# Side-chain swaps in a nanobody against a Segatella copri AAA domain-containing protein

Target, the AAA domain-containing protein from Segatella copri: MFNRIIIQELKQWRAKKDRKPLIMLGARQVGKTSVLQKFGEEYFEHCAYFSLNEEEGVCDIFRKTKNPLQIIEQLSYLTSEPILPQKTLLILDEIQDCPEAISAMKYFCEKTPEYVVACAGSLLGLAFGHQGFSFFLIIFNEKKDIWVKRGEEWVKR

Starting nanobody (VHH): QVQLQESGGGLVQAGGSLRLSCAASGSDSRIYAAGWYRQAPGKQRELVAVILIDVTDYADSVKGRFTISRDNAKNTVYLQMDSLRPEDTAVYYCNARLRDTEKRGYWGQGTQVTVSS

Structure prediction before any mutation:
């Protein structure tokens, strides 16, 4: 039930005409990383995964430039997965550990919306850290209650 | 004009309990997200508990001892602190976000918690 609900929300998010970058927030160990990877494997030709707290150098890319195409080029050197518009799900995990990556999502949305970017992080790390830009937000707790932000309202799924 | 009022701090012996409150005034909007921060002398401020809607998360140092909750009718967020330790001694700050047109968090002035051994 839980994974099925999340997958349906991800499919709806992907299909949105004005798709914004997605952030999944939740307590650690509730499976947000595995759900995103499953979504990438099932619905995209390629899935490129980066952990911002485990992979030295990935956050440095976001520190050096705000240009999405330059970021994509540099990330491509760090993975064997092609990072292609529409065809690749780019997953940025533990994004709270790289404020520069959070800031860069605005430019992906505005300048290169054809790249599909999904982020994951802890509620503790992200609750009050990001500013001024709207994400497509899904949150869930250890009890697997699911909330989605739609406009200015939160909807329980 | 929104203001947050923290209360409930004080002096307590190790092993004791305190409940902090953070009440919003000056708006009819509900708090939908809040966090409790603490700062001990000579240390950096750290976030210890958050609530967004009804989803909660905690720093490892307080998990199992602290509980954050929200009362929509009183527009108040609470931090129940149990099994207090001397290392919990700090000024505790609330940051809260309200639903309507507010996109930024509001800060309280802080409340002192002192845990004696």
């Amino acid at each position: 039930m839980f994974n099925r609900i999340i997958i349906q929300e991800l499919k709806q998010w992907r299909a949105k005409k004005d798709r914004k970058p997605l952030i999944m927030l939740g307590a650690r160990q509730v499976g947000k990383t595995s759900v995103l990877q499953k979504f990438g494997e099932e619905y995209f030709e390629h899935c490129a995964y980066f952990s911002l707290n485990e992979e030295e150098g990935v956050c440095d890319i976001f520190r050096k430039t705000k240009n999405p195409l330059q970021i994509i080029e540099q990330l491509s050197y760090l993975t064997s997965e092609p990072i292609l518009p529409q065809k690749t799900l780019l997953i940025l995990d533990e994004i709270q550990d790289c404020p520069e990556a959070i800031s860069a999502m605005k430019y992906f949305c505005e300048k290169t919306p054809e790249y599909v970017v999904a982020c994951a992080g802890s509620l503790l790390g992200l609750a009050f850290g990001h500013q001024g830009f709207s994400f497509f937000l899904i949150i869930f707790n250890e009890k697997k209650d699911i909330w989605v932000k739609r406009g200015e309202e939160w909807v329980k799924r | 004009q929104v203001q947050l009022q923290e209360s409930g701090g004080g002096l307590v012996q190790a092993g004791g309990s305190l409940r902090l409150s953070c009440a919003a005034s000056g708006s009819d909007s509900r708090i939908y997200a809040a966090g409790w921060y603490r700062q001990a002398p000579g240390k950096q401020r750290e976030l210890v508990a958050v609530i967004l809607i009804d989803v909660t998360d905690y720093a490892d140092s307080v998990k199992g001892r602290f509980t954050i909750s929200r009362d929509n009718a009183k527009n108040t967020v609470y931090l129940q602190m149990d099994s207090l330790r001397p290392e919990d001694t700090a000024v505790y700050y609330c940051n809260a976000r309200l639903r309507d047109t507010e996109k930024r968090g509001y800060w309280g002035q802080g409340t002192q918690v002192t845990v004696s051994s």

The starting site was largely hydrophobic. The binder's CDR2 covered target Leu123, Leu124 and Ile139 and reached Trp147 and Trp154, while binder Ala33, Val50 and Arg97 gathered around Phe128 in a target loop. Numbering is sequential along each chain, not by an antibody scheme.

All structures and outcomes here were computed: each verdict came from a modelled interface, not from an assay. Each trial was built on and compared with the incumbent, the best design so far, and its swaps were carried forward only if it came out ahead.

## Trial 1: A59R

A59R left computed binding about level. Binder Ala59, in CDR2, only grazed target Leu124, and the longer, charged arginine did no more.

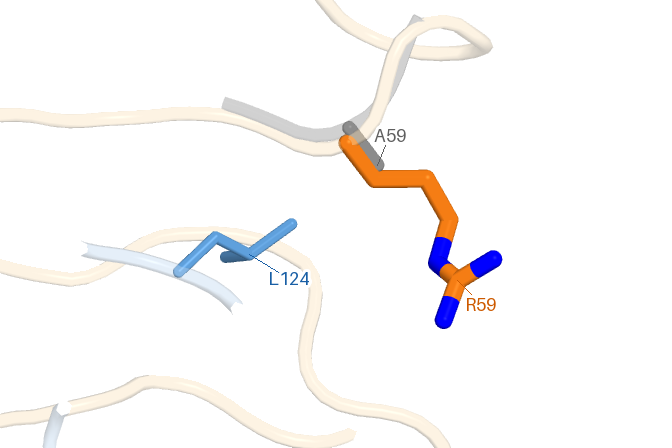
A59R beside target Leu124, with the old side chain gray, the new one orange and the target's residues blue. These views use one predicted model apiece and draw its polar contacts as dashes; some don't hold up in repeat predictions, and the text doesn't count them.

## Trial 2: D54W

D54W came out behind in the prediction. Binder Asp54, in CDR2, had hydrogen-bonded to target Trp147 while lying near the like charge of target Asp145. Tryptophan removed that charge and rested against Trp147, but the hydrogen bond was gone, and binder Leu52 and Ile53 lost contact with target Trp154 and Trp147, respectively. Bulk was apparently a poor trade for the polar interaction.

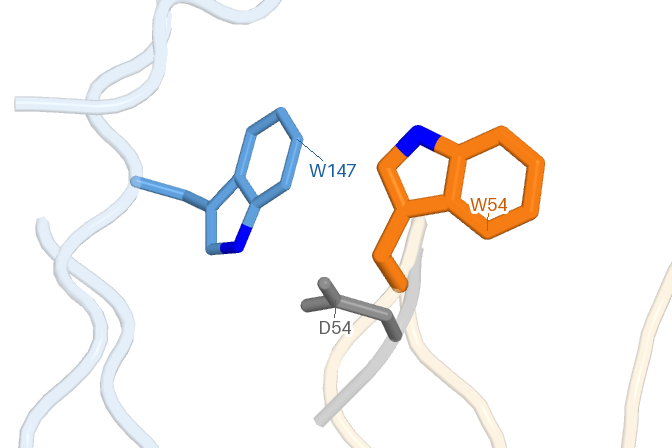
D54W beside target Trp147.

## Trial 3: D57E and D100W

With D57E and D100W, computed binding went down. Binder Asp57, in CDR2, had lain against target Leu123 and Leu124 and hydrogen-bonded to the latter's backbone, while Asp100, in CDR3, had skimmed target Glu152. The variant could not be placed reliably, so its contacts offered no explanation, and neither swap could be singled out.

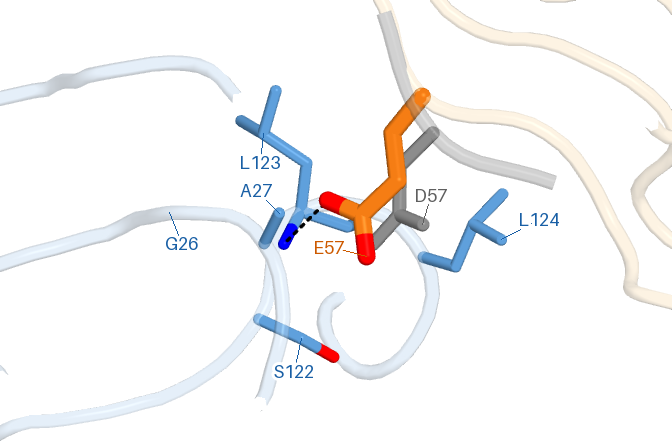
D57E among target Gly26, Ala27, Ser122, Leu123 and Leu124.

## Trial 4: Y32N

Y32N made little difference to the prediction. The smaller CDR1 side chain gave up most of its contact with target Trp154, and binder Ala33 came away from target Phe128. A new salt bridge between binder Asp100 and target Lys149 may have offset those losses.

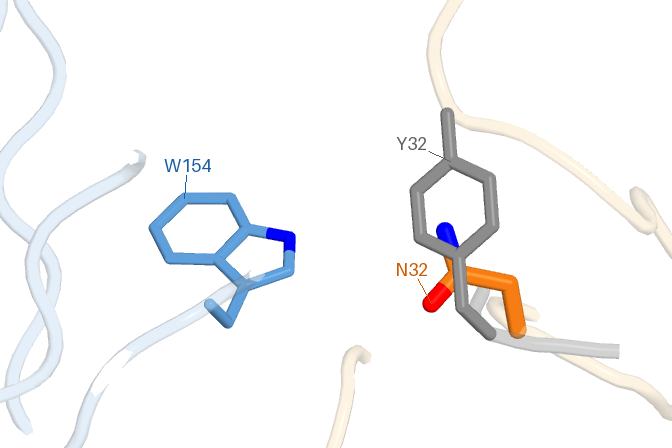
Y32N beside target Trp154.

## Trial 5: A33L and I53Q

A33L with I53Q came out far ahead in the prediction and became the incumbent. In CDR1, Leu33 kept alanine's contact with target Phe128 and also reached target Ala127, which binder Val50 released. In CDR2, Gln53 lay against target Trp147 and Trp154, as isoleucine had.

Elsewhere, binder Leu47 met target Phe128, binder Asp57 met target Ala27, and binder Asp54 formed a salt bridge with target Lys156. Leucine plausibly filled the hydrophobic space beside the target loop better, but neither swap was tested alone.

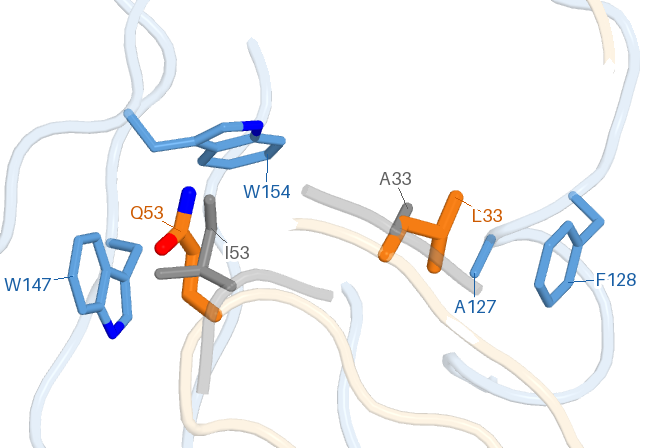
A33L and I53Q with target Ala127, Phe128, Trp147 and Trp154.

## Trial 6: Y32F and T101F

Y32F and T101F together sent computed binding down. Binder Phe32 firmed up what had become a marginal contact with target Trp154. In CDR3, Phe101 reached target Leu25 and Leu137, where threonine had had no steady partner. However, binder Leu52 and Gln53 both lost target Trp154, which may have outweighed the new packing.

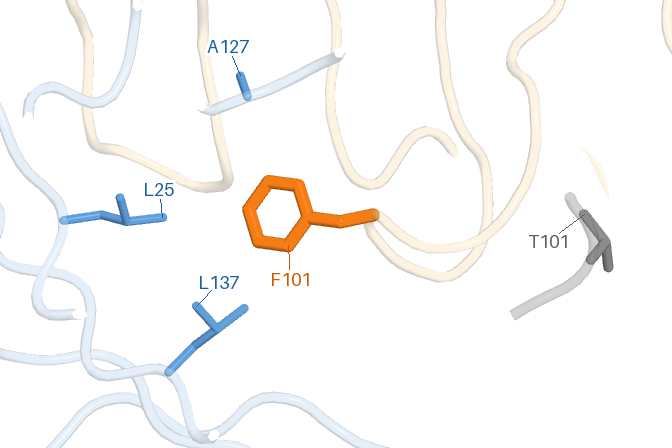
T101F near target Leu25, Ala127 and Leu137, with the old binder laid onto the new pose.

## Trial 7: E102S and K103T

The pair E102S and K103T finished about even with the incumbent in the prediction. Neither CDR3 position engaged the target consistently, before or after losing its charge.

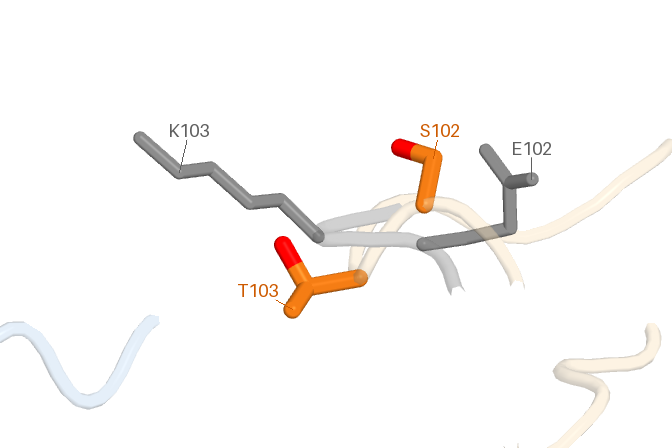
E102S and K103T, with no target residue close enough to draw.

## Trial 8: E102S

Computed binding held steady with E102S alone. Serine, like glutamate, found no lasting partner. Binder Tyr32 settled against target Trp154 without evident benefit.

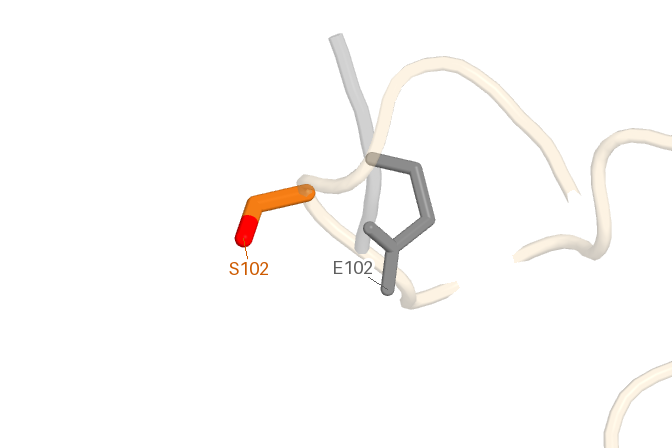
E102S, with no target residue within drawing range.

## Trial 9: L52F

L52F fell behind in the prediction. The CDR2 ring kept leucine's contacts with target Leu123, Ile139 and Trp154 and added Trp147. Binder Asp54 no longer sat near target Asp145, but binder Gln53 lost target Trp154. These mixed changes did not clearly explain the decline.

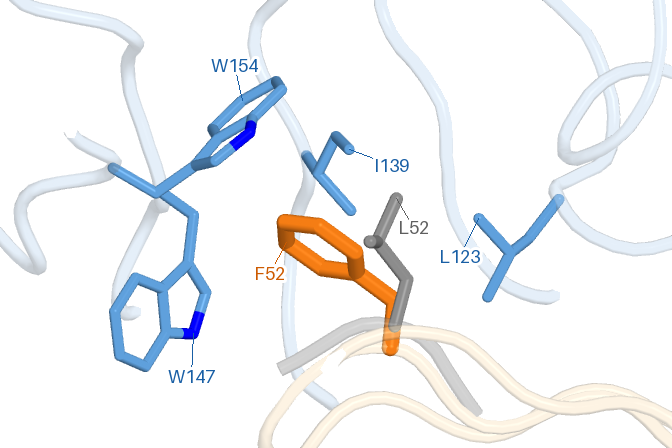
L52F among target Leu123, Ile139, Trp147 and Trp154.

## Trial 10: D54G and T56N

D54G with T56N lowered computed binding. Binder Asp54 had hydrogen-bonded to target Asn141 and Trp147 and paired with target Lys156; glycine offered only a backbone hydrogen bond to Asn141. Binder position 56 stayed at the fringe of target Ala27 and Leu123, and binder Asp57 lost Ala27. The missing carboxylate seemed the likelier cause, though the swaps were not separated.

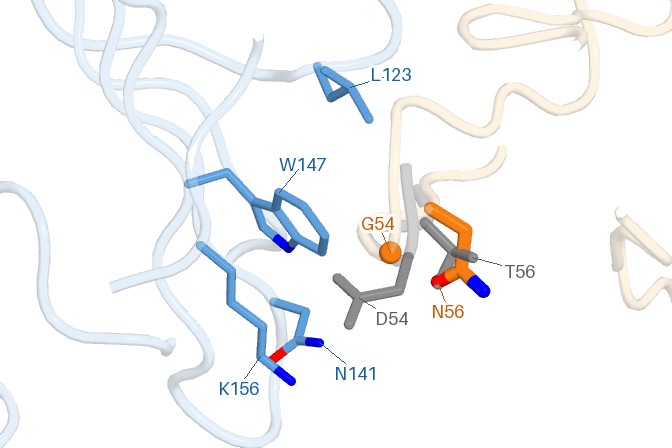
D54G and T56N with target Leu123, Asn141, Trp147 and Lys156.

## Trial 11: Y32F, L52F and T101F

Combined, Y32F, L52F and T101F came out ahead in the prediction, and all three entered the incumbent. Binder Phe32 pressed against target Trp154, which binder Gln53 released. Binder Phe52 kept target Ile139 and Trp154 and exchanged Leu123 for Trp147. Binder Phe101 now lay across target Ala127, Leu137, Ile139 and Trp154.

The same swaps had lost when divided between trials 6 and 9. Together, all three rings converged on target Trp154, suggesting an aromatic cluster whose members needed one another to fit.

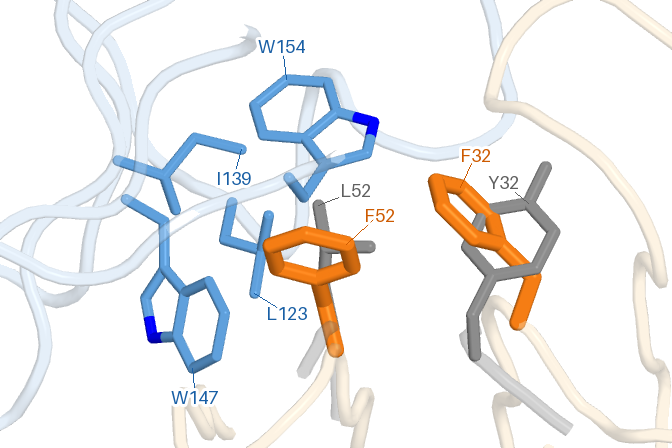
L52F and Y32F with target Leu123, Ile139, Trp147 and Trp154.

## Trial 12: L33I, V55D and R104S

After L33I, V55D and R104S, computed binding went down sharply. The pose shifted: binder Ile33 met target Leu126 and Trp154 instead of Ala127 and Phe128, and binder Leu47 and Val50 also lost Phe128.

Binder Val55, in CDR2, had nestled among target Leu123, Ile139, Phe140 and Asn141. Aspartate kept only Asn141 of these and hydrogen-bonded to the backbone of target Glu142, close to that residue's negative charge. Binder Ser104 merely brushed target His130. Both a charge in a hydrophobic patch and altered branching at binder position 33 could have contributed.

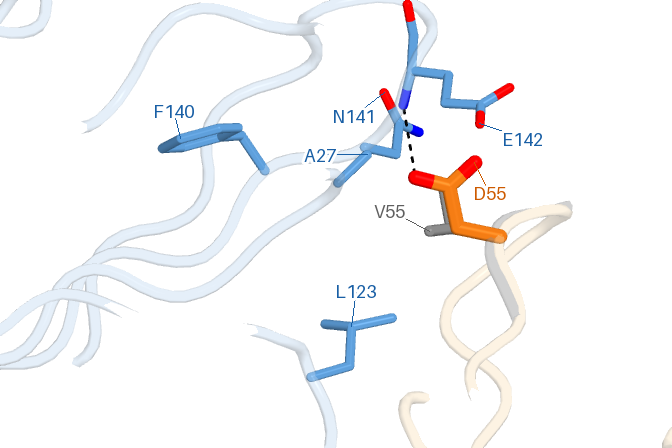
V55D near target Ala27, Leu123, Phe140, Asn141 and Glu142, with the old binder laid onto the new pose.

## Trial 13: E102S

On this incumbent, E102S left the prediction essentially unchanged. Binder Glu102 had faint contacts with target His130, Phe133 and Ser134, and serine was equally peripheral beside target His130 and Gln131.

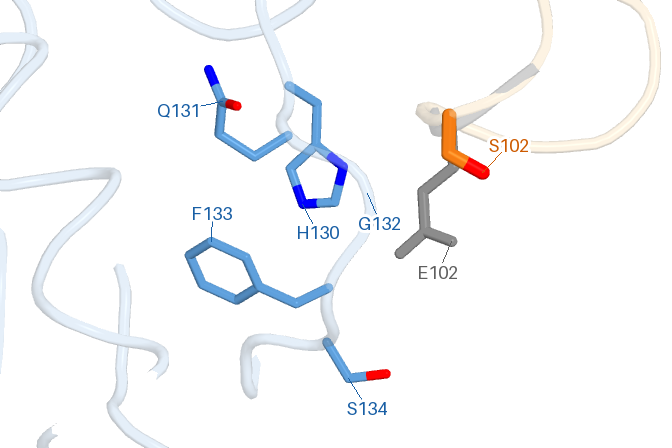
E102S beside the target stretch from His130 to Ser134.

## Trial 14: F32W

F32W came out behind in the prediction. The larger ring still met target Trp154, and binder Asp100 gained a salt bridge with target Lys149, but binder Arg97 lost its hydrogen bond to the backbone of target Phe128. The extra bulk may have disturbed the seating of CDR3.

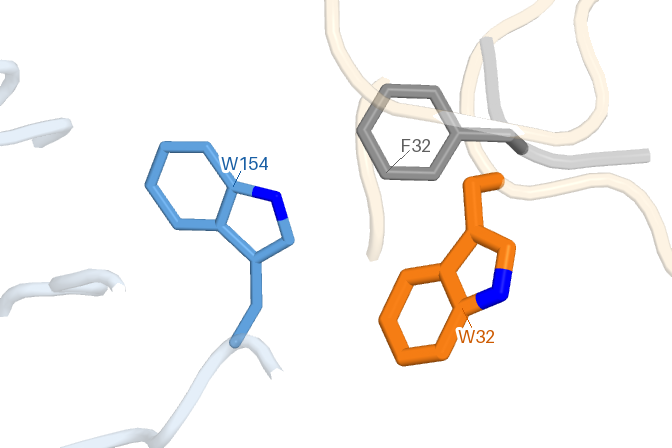
F32W beside target Trp154.

## Trial 15: K103T

With K103T, computed binding went up, and the swap joined the incumbent. Neither lysine nor threonine had a stable target partner at this CDR3 position, so the contacts did not explain the gain. The swap had shown no benefit alongside E102S on an earlier incumbent.

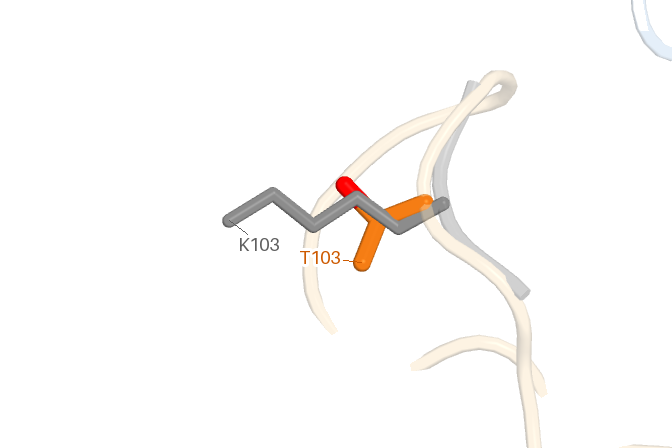
K103T, with no target residue near enough to show.

## Trial 16: G35I and F101L

G35I and F101L landed far behind in the prediction. In CDR1, Gly35 had only grazed target Phe128, whereas isoleucine leaned on target Ala127. Binder Leu33 left both for target Leu126, and binder Leu47 traded target Leu124 for Ala127. Binder Leu101 kept target Leu137 and Trp154 and added Leu126, but lost Ala127 and Ile139. Crowding near the target loop and removal of the ring were both plausible causes.

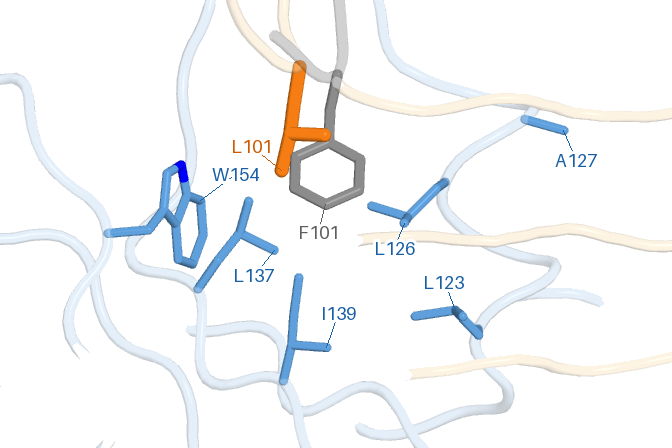
F101L among target Leu123, Leu126, Ala127, Leu137, Ile139 and Trp154.

## Trial 17: A59V, N95L and F101L

A59V, N95L and F101L drove computed binding far down. Binder Val59 remained marginal at target Leu124, and Leu95, in CDR3, touched target Phe128 as asparagine had. Binder Leu101 held target Ala127 and Leu137 but lost Ile139 and Trp154. Binder Asp57 slipped off target Leu123, and binder Arg97 switched its hydrogen bonding from the backbone of target Phe128 to those of Ala127 and His130.

Both F101L variants lost this position's contact with target Ile139, hinting that the ring's reach mattered, although that swap was never isolated.

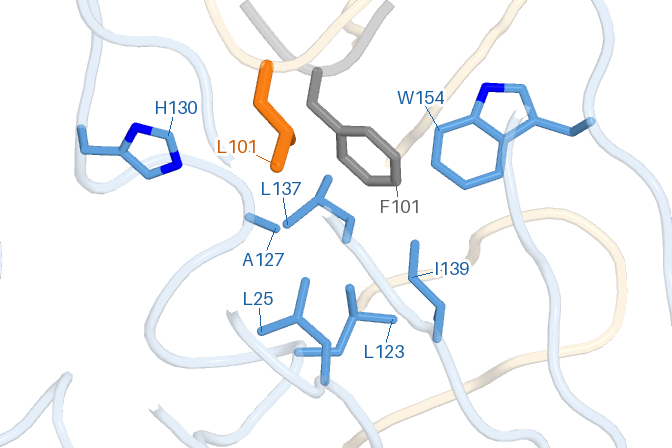
F101L among target Leu25, Leu123, Ala127, His130, Leu137, Ile139 and Trp154.

## The final design

The best design came from trial 15. It carried Y32F, A33L, L52F, I53Q, T101F and K103T, and came out far ahead of the start in the prediction, with a confidently modelled interface.

Final nanobody: QVQLQESGGGLVQAGGSLRLSCAASGSDSRIFLAGWYRQAPGKQRELVAVIFQDVTDYADSVKGRFTISRDNAKNTVYLQMDSLRPEDTAVYYCNARLRDFETRGYWGQGTQVTVSS

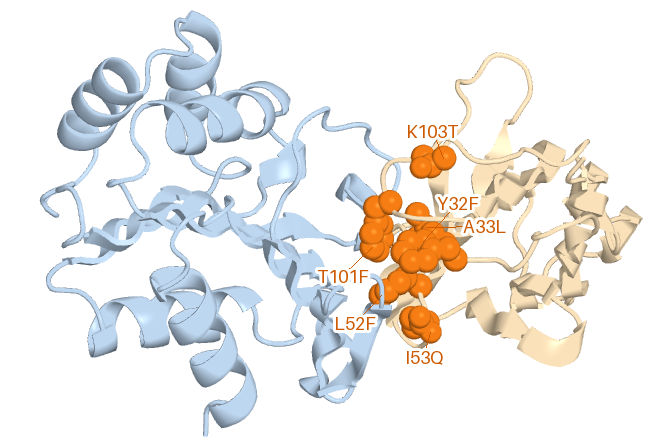
The whole final complex, with the target pale blue, the binder pale orange and the side chains that differ from the start as orange spheres.

## What this target wants from a binder

The predictions favored hydrophobic cover across the site. Binder Leu33, Leu47 and Val50, helped by Asn95 and Arg97, surrounded target Phe128, while binder Val55 spanned target Leu123 and Ile139. Around target Trp154, they favored phenylalanines at binder positions 32, 52 and 101, introduced as a set.

They also favored keeping the polar anchors: binder Asp54 against target Asn141, Trp147 and Lys156, and binder Asp57 against the backbone of target Leu123 and Leu124. Binder Asp60 paired with target Arg28 but was never varied. Binder Thr103 was preferred for no visible reason, and the single swaps at binder positions 59 and 102 mattered little.

The predictions disfavored tryptophan at binder positions 32 and 54. The steepest computed losses came from combined swaps that charged position 55, enlarged position 35 or removed the ring at 101, and each of those variants also disturbed the binder's contacts with target Phe128.